# Nanobody design against a Ferroplasma HEPN protein

Target, the HEPN protein from Ferroplasma: MSFSEAEILKKRANDFLEEGAHLIDIKKYDLAIFNLDQYCELILKYKILTKLGFYLDTHSLKELINKLSEFDDNIKDLVNNEKDLLYIGRLTDAYISARYMPFEFDEKETKNVYKFIVEVFNRYVNRI

Starting nanobody, numbered sequentially along the chain: EVQLVESGGGLVQAGGSLRLSCVASGIKLSGSPLAWYRQPPGNERDWVATIQSSLIFYADSVKGRFTVSRDNAKNTLYLQMNSLEPEDTATYYCWDNRNEIWGQGTLVTVSS

This is the structural model for those sequences.
Amino acid sequence: MSFSEAEILKKRANDFLEEGAHLIDIKKYDLAIFNLDQYCELILKYKILTKLGFYLDTHSLKELINKLSEFDDNIKDLVNNEKDLLYIGRLTDAYISARYMPFEFDEKETKNVYKFIVEVFNRYVNRI
Amino acid sequence: EVQLVESGGGLVQAGGSLRLSCVASGIKLSGSPLAWYRQPPGNERDWVATIQSSLIFYADSVKGRFTVSRDNAKNTLYLQMNSLEPEDTATYYCWDNRNEIWGQGTLVTVSS
């Protein structure tokens, strides 16, 4: 897989993060969290591809984090810390519920997920 | 080509204020999540604040004392730091998440 294909994943990931922030501004919280989950999924896939050399076709953030920990084991804290694991689970739930389950996110929860991403998740990913 | 350059650091007494600037060249800052981080002496970089669109978030340790803002016309990110404490002593870095670019940093020293 070429350098330009990896850069497409990164570009798409960042587009999802930007759209997630916009959707929060216009109070579309379920769609916002779906976009935030897609950011996390694609940026992890980008890092796995660039650092480990393969594409992992899964929607499980936990599986992606565990695989990327083979390159940088510090990222494992995201799934070992109980609070961080809950946010990882909420993001995965947003992916599922956007298609199949009737539940809603509110403003506070959605903003807390965004804060987790910029404060905690990105701290580990930006090191890689 | 693409650069982030921080300025405004210095020595200040506890309780004082400083305003940091981060000027981007070679890219536009709009749309990207922009952040301030700080690295206390002998420690890892810690997240301070993030701004994206209308969303602004702060680390608990600086909430209420620091204000992040940006001026798109000047392609500049700001950090207003009030009520500074010795624990705020660090090198402060700006970060552009989309482009994965760090600035070189500006040192803030808060003396008691």

All structures here are computed, and the effect of each mutation is inferred from how a model rates the predicted interface, not from measurement.

## CDR2 and the charged contacts of CDR3

The first mutant is L55V/R98K. Nanobody L55, in CDR2, rests on target A21, I24 and Y114, while R98, in CDR3, lies against target N14 and forms salt bridges with D15 and E18. The mutant scores far below the starting design, and the model cannot place it reliably. Valine has less reach than leucine, and lysine bridges neighboring acids less readily than arginine, so either mutation could be responsible.

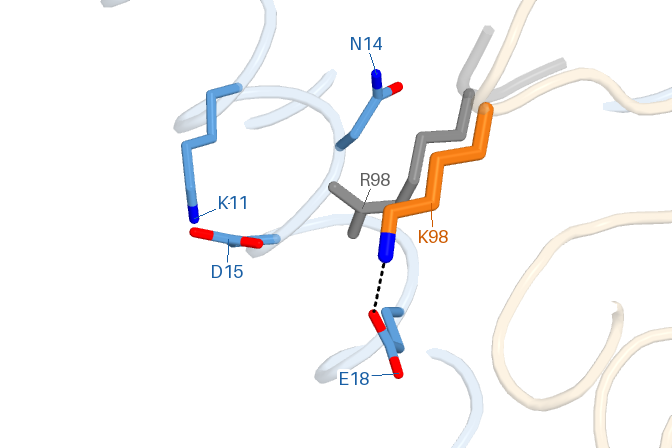
R98K beside target K11, N14, D15 and E18, with the old side chain in gray, the new one in orange and target residues in blue. These views use one predicted model apiece and draw its polar contacts as dashes; a bond that most other predictions lack is treated as absent in the text.

In G31R/S54R/F57W, G31 of CDR1 only grazes target E18, S54 hydrogen-bonds to target D25, and F57 lies across target K111, Y114 and K115. The result is a large predicted loss, with no dependable binding mode. All three replacements add bulk, so crowding is a plausible cause.

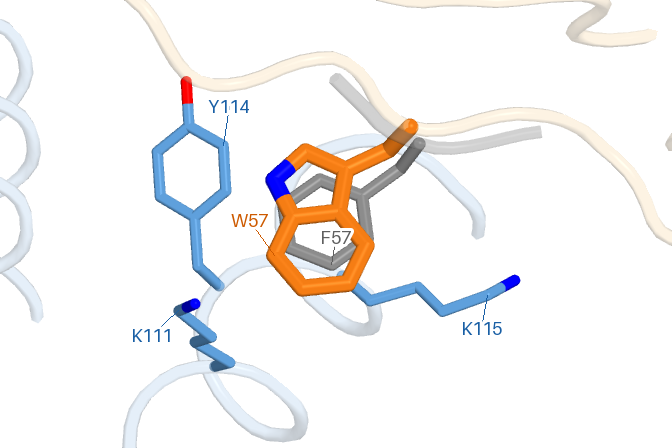
F57W with target K111, Y114 and K115.

Y58F removes the hydroxyl from a CDR2 tyrosine that just brushes target K115. It scores level with the incumbent, still the starting design, and is not kept. Phenylalanine makes the same faint contact, suggesting that the hydroxyl contributes little.

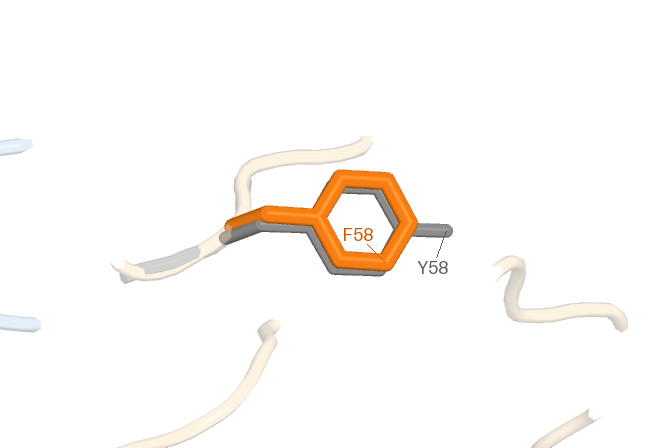
Y58F, with no target residue near enough to draw.

E100G replaces a CDR3 glutamate that pairs with target K10 and K47. This mutant is expected to be a much weaker binder and has no trustworthy placement. The acid probably anchors the loop to these lysines, although glycine may also loosen the backbone.

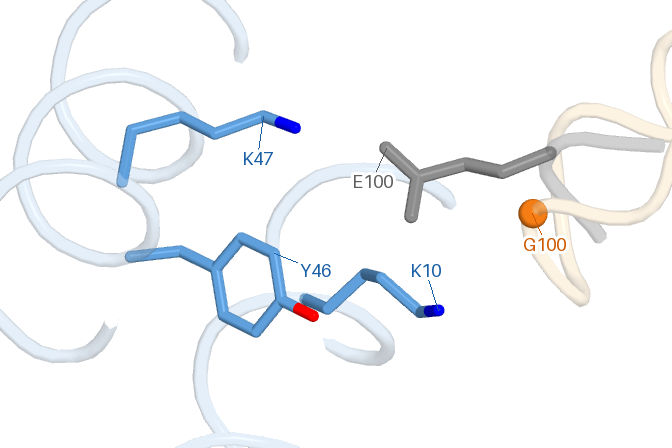
E100G with target K10, Y46 and K47.

G31L/L55I/Y58W combines two marginal positions, G31 near target E18 and Y58 near target K115, with the leucine that covers target A21, I24 and Y114. It is computed to be unfavorable, and the nanobody shifts. I55 now sits against target D25 and K111, with a backbone hydrogen bond to D25. L31 finds no lasting partner, and W58 stays peripheral. Nanobody Q52 loses its hydrogen bond to target Y114, which T50 takes up. Isoleucine's branching may suit the hydrophobic patch poorly, but the other mutations could also drive the shift.

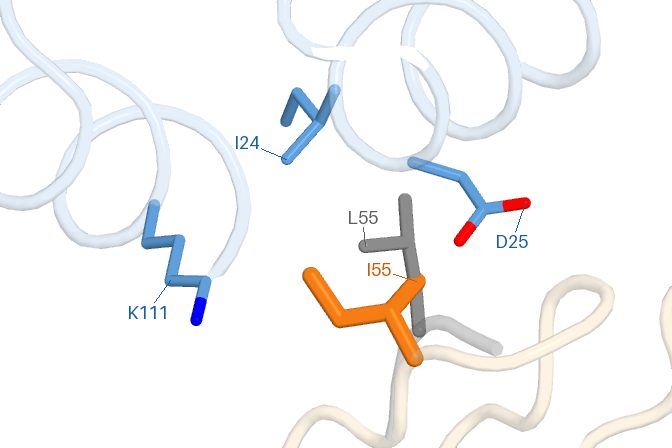
L55I with target I24, D25 and K111, the old nanobody overlaid on the new pose.

Q52R/S53V/Y58W alters CDR2 alone. Q52 touches target A21 and hydrogen-bonds to Y114, whereas S53 and Y58 only skim target D25 and K115, respectively. The mutant scores far below the incumbent, and its position on the target is uncertain. Arginine may be too long for the glutamine's site, though it is not tested alone.

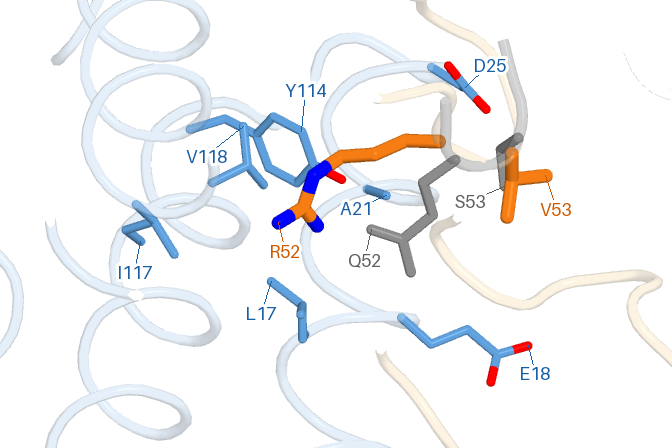
Q52R and S53V overlaid on the earlier design's pose, with target residues including L17, A21, D25 and Y114.

S53H/F57V/N99H changes the serine near target D25, the phenylalanine over target K111, Y114 and K115, and a CDR3 asparagine with no stable partner. It gives a large predicted gain and becomes the incumbent. H53 settles against target E18, A21 and H22. V57 keeps target Y114 and K115, L55 picks up target K111, and H99 remains free. New backbone hydrogen bonds link S54 to target D25 and Y58 to target K115, although the salt bridge from framework E44 to target R127 disappears and some CDR3 contacts loosen. Histidine may fill unused space while valine lets CDR2 sit closer, but their contributions cannot be separated.

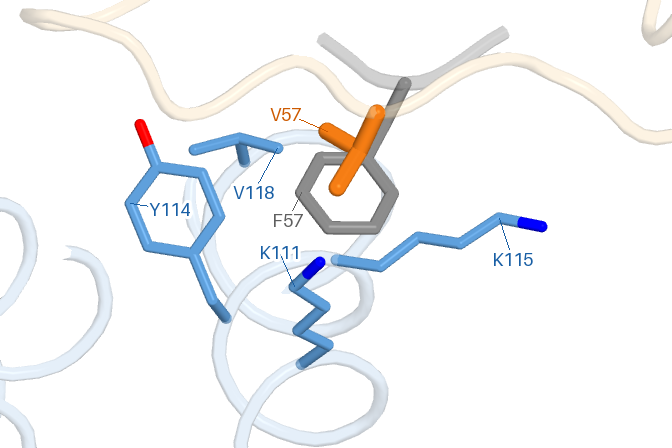
F57V with target K111, Y114, K115 and V118.

## The patch around target L17, A21 and Y114

Q52L replaces a glutamine that now lies against target L17 and A21 and still hydrogen-bonds to Y114. It is computed to be strongly unfavorable. L52 touches target E18 and A21 but cannot make the hydrogen bond, and neighboring H53 loses its packing against those same residues. Consistent with the earlier arginine mutant, this site seems to need both the shape and the amide of glutamine.

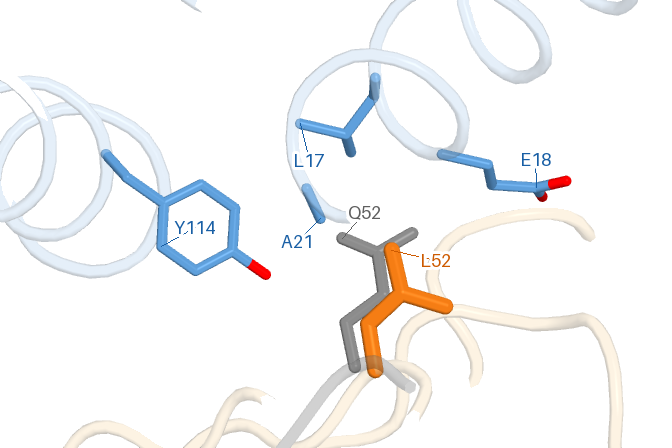
Q52L with target L17, E18, A21 and Y114.

In P33I/N97D, the CDR1 proline contacts target L17, and the CDR3 asparagine hydrogen-bonds to target N126. The mutant is expected to be a far weaker binder, and no reliable complex emerges. Isoleucine may crowd target L17, or aspartate may put a charge where a neutral hydrogen-bond donor fits better.

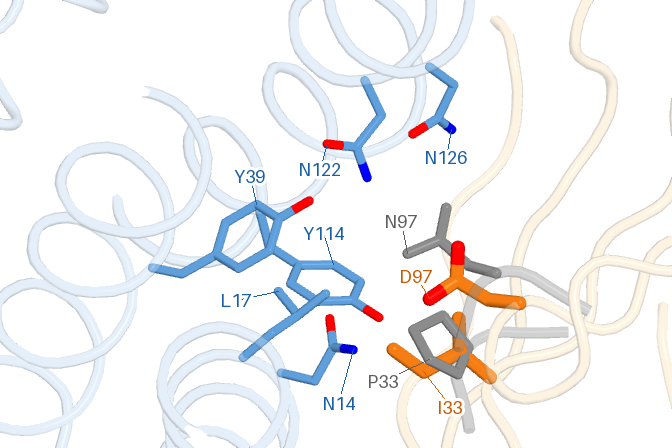
N97D and P33I with target residues including L17, Y39, N122 and N126.

K28S/I56K changes a CDR1 lysine and a CDR2 isoleucine, neither in sustained contact with the target. It scores above the incumbent and replaces it. The new side chains do not engage the target either, so the contacts leave this gain unexplained.

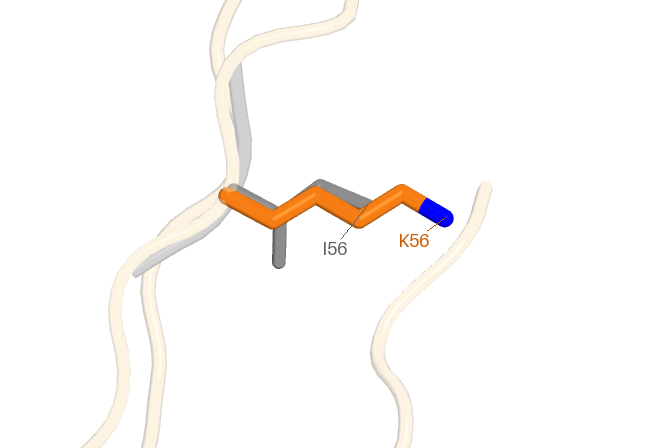
I56K, with no target residue within drawing range.

## The CDR2 turn and its flanks

S54T/V57L enlarges two small side chains. S54 holds target D25 through both backbone and side chain, and V57 meets target Y114 and K115. The outcome is a large predicted loss. T54 keeps the side-chain hydrogen bond but not the backbone one, and L57 trades target K115 for K111. Framework W47 also loses target V118, and Q52 loses target L17. Extra bulk at either position may unseat the loop, as is also plausible for the earlier arginine and tryptophan.

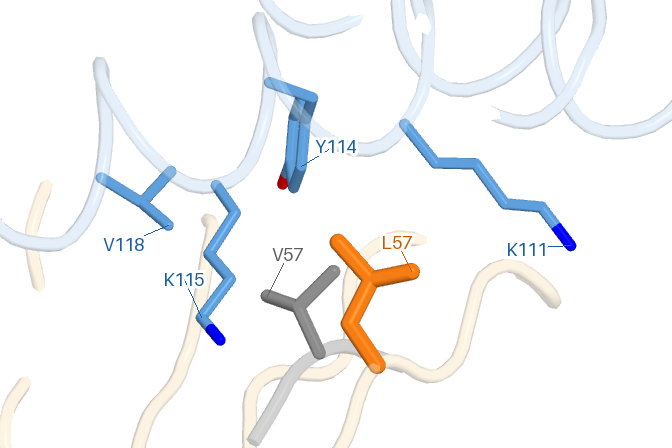
V57L with target K111, Y114, K115 and V118.

L55M acts on the leucine spanning target A21, I24, K111 and Y114. The mutant scores below the incumbent. Methionine keeps most of the patch and adds a backbone hydrogen bond to target D25, but loses A21. Since the valine and isoleucine mutants also fall short, leucine's particular shape probably matters beyond its hydrophobicity.

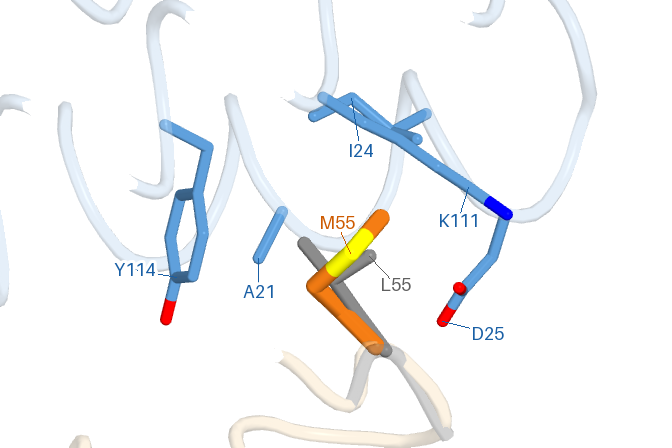
L55M with target A21, I24, D25, K111 and Y114.

In T50I/H53Y, T50 touches target V118, while H53 lies along target E18, A21 and H22 and hydrogen-bonds to the E18 backbone. The pair is computed to be highly unfavorable. I50 retains target V118, but Y53 keeps only target A21 and H22. W47 comes away from target K115 and V118, and a new salt bridge between nanobody D46 and target R123 does not compensate. Tyrosine may be too long to reproduce histidine's hydrogen bond, or isoleucine may push W47 aside.

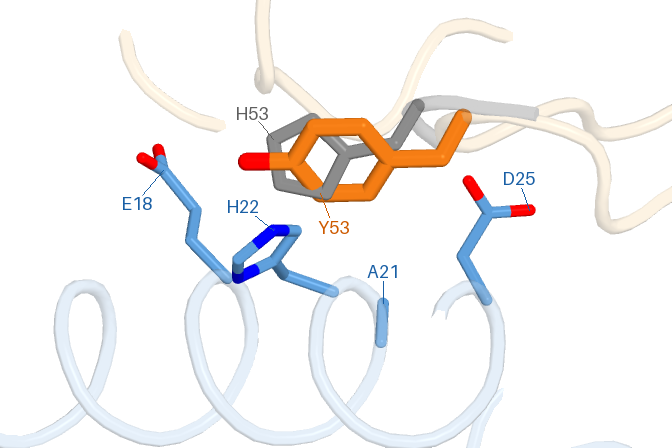
H53Y with target E18, A21, H22 and D25.

## CDR1, CDR3 and the rim

G31R/E100R puts arginines in place of the glycine near target E18 and the glutamate paired with target K10. It scores far below the incumbent, with no convincing placement. Repulsion between R100 and the target lysines is a likely cause, and losing this acid is already costly in E100G. G31R may contribute too.

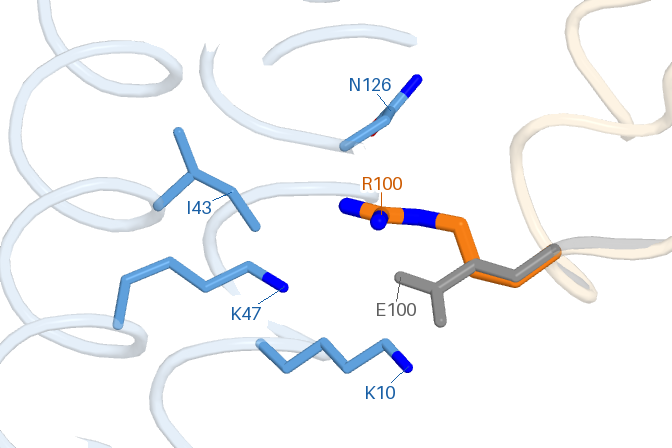
E100R overlaid on the earlier design's pose, with target K10, I43, K47 and N126.

Y58K/W95V/N97K replaces Y58, whose backbone bonds to target K115, and two CDR3 residues that meet target N126 in this incumbent, W95 by packing and N97 by a hydrogen bond. The predicted effect is about neutral, and the mutations are not kept. K58 preserves the backbone bond, which needs no particular side chain. V95 loses contact and K97 only grazes target N126, while P33 and T50 lose target L17 and V118, respectively. The contacts with target N126 appear dispensable, unless the mutations offset one another.

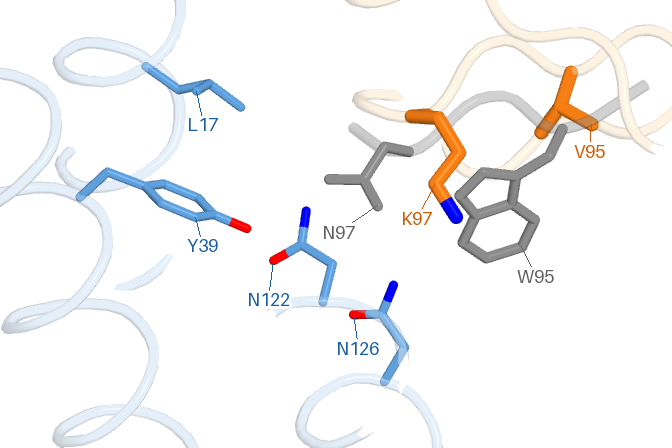
N97K and W95V with target L17, Y39, N122 and N126.

P33A trims the proline that rests on target L17. The mutant is expected to be a stronger binder and becomes the incumbent. Alanine only lightly contacts target L17 and Y114, but T50 now reaches target Y114, and N97 exchanges target N126 for hydrogen bonds to N14 and Y39. A smaller residue may let its neighbors settle closer, which also fits the loss in the mutant carrying isoleucine here.

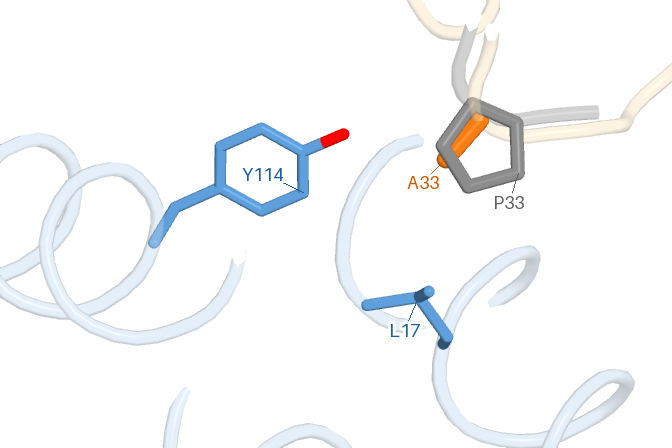
P33A with target L17 and Y114.

## The complete interface

The best design carries K28S/P33A/S53H/I56K/F57V/N99H. It scores far above the start, and its interface is predicted with confidence.

Final sequence: EVQLVESGGGLVQAGGSLRLSCVASGISLSGSALAWYRQPPGNERDWVATIQHSLKVYADSVKGRFTVSRDNAKNTLYLQMNSLEPEDTATYYCWDNRHEIWGQGTLVTVSS

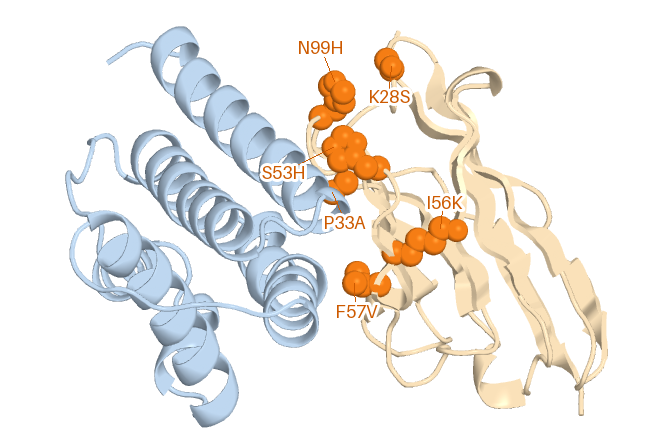
The final complex, with the target in pale blue, the nanobody in pale orange and side chains that differ from the start as orange spheres.

The predictions favor a closely fitted CDR2 on the target's helices. Its clearest preferences are glutamine at 52, hydrogen-bonded to target Y114, and leucine at 55, covering target A21, I24, K111 and Y114. Histidine at 53 against target E18 and H22, serine at 54 on target D25 and valine at 57 beside target K115 are supported only by combined mutations. W47 and T50 cover target V118, D60 pairs with target K115, and a small residue is favored at 33.

In CDR3, the predictions favor an acid at 100 facing target K10 and K47. R98 complements target D15 and E18, though it is never tested alone. Positions 58, 95 and 97 appear more tolerant. The changes to avoid are removing or reversing the charge at 100, giving up the amide at 52, reshaping the leucine at 55 and, less certainly, adding bulk at 33, 54 or 57.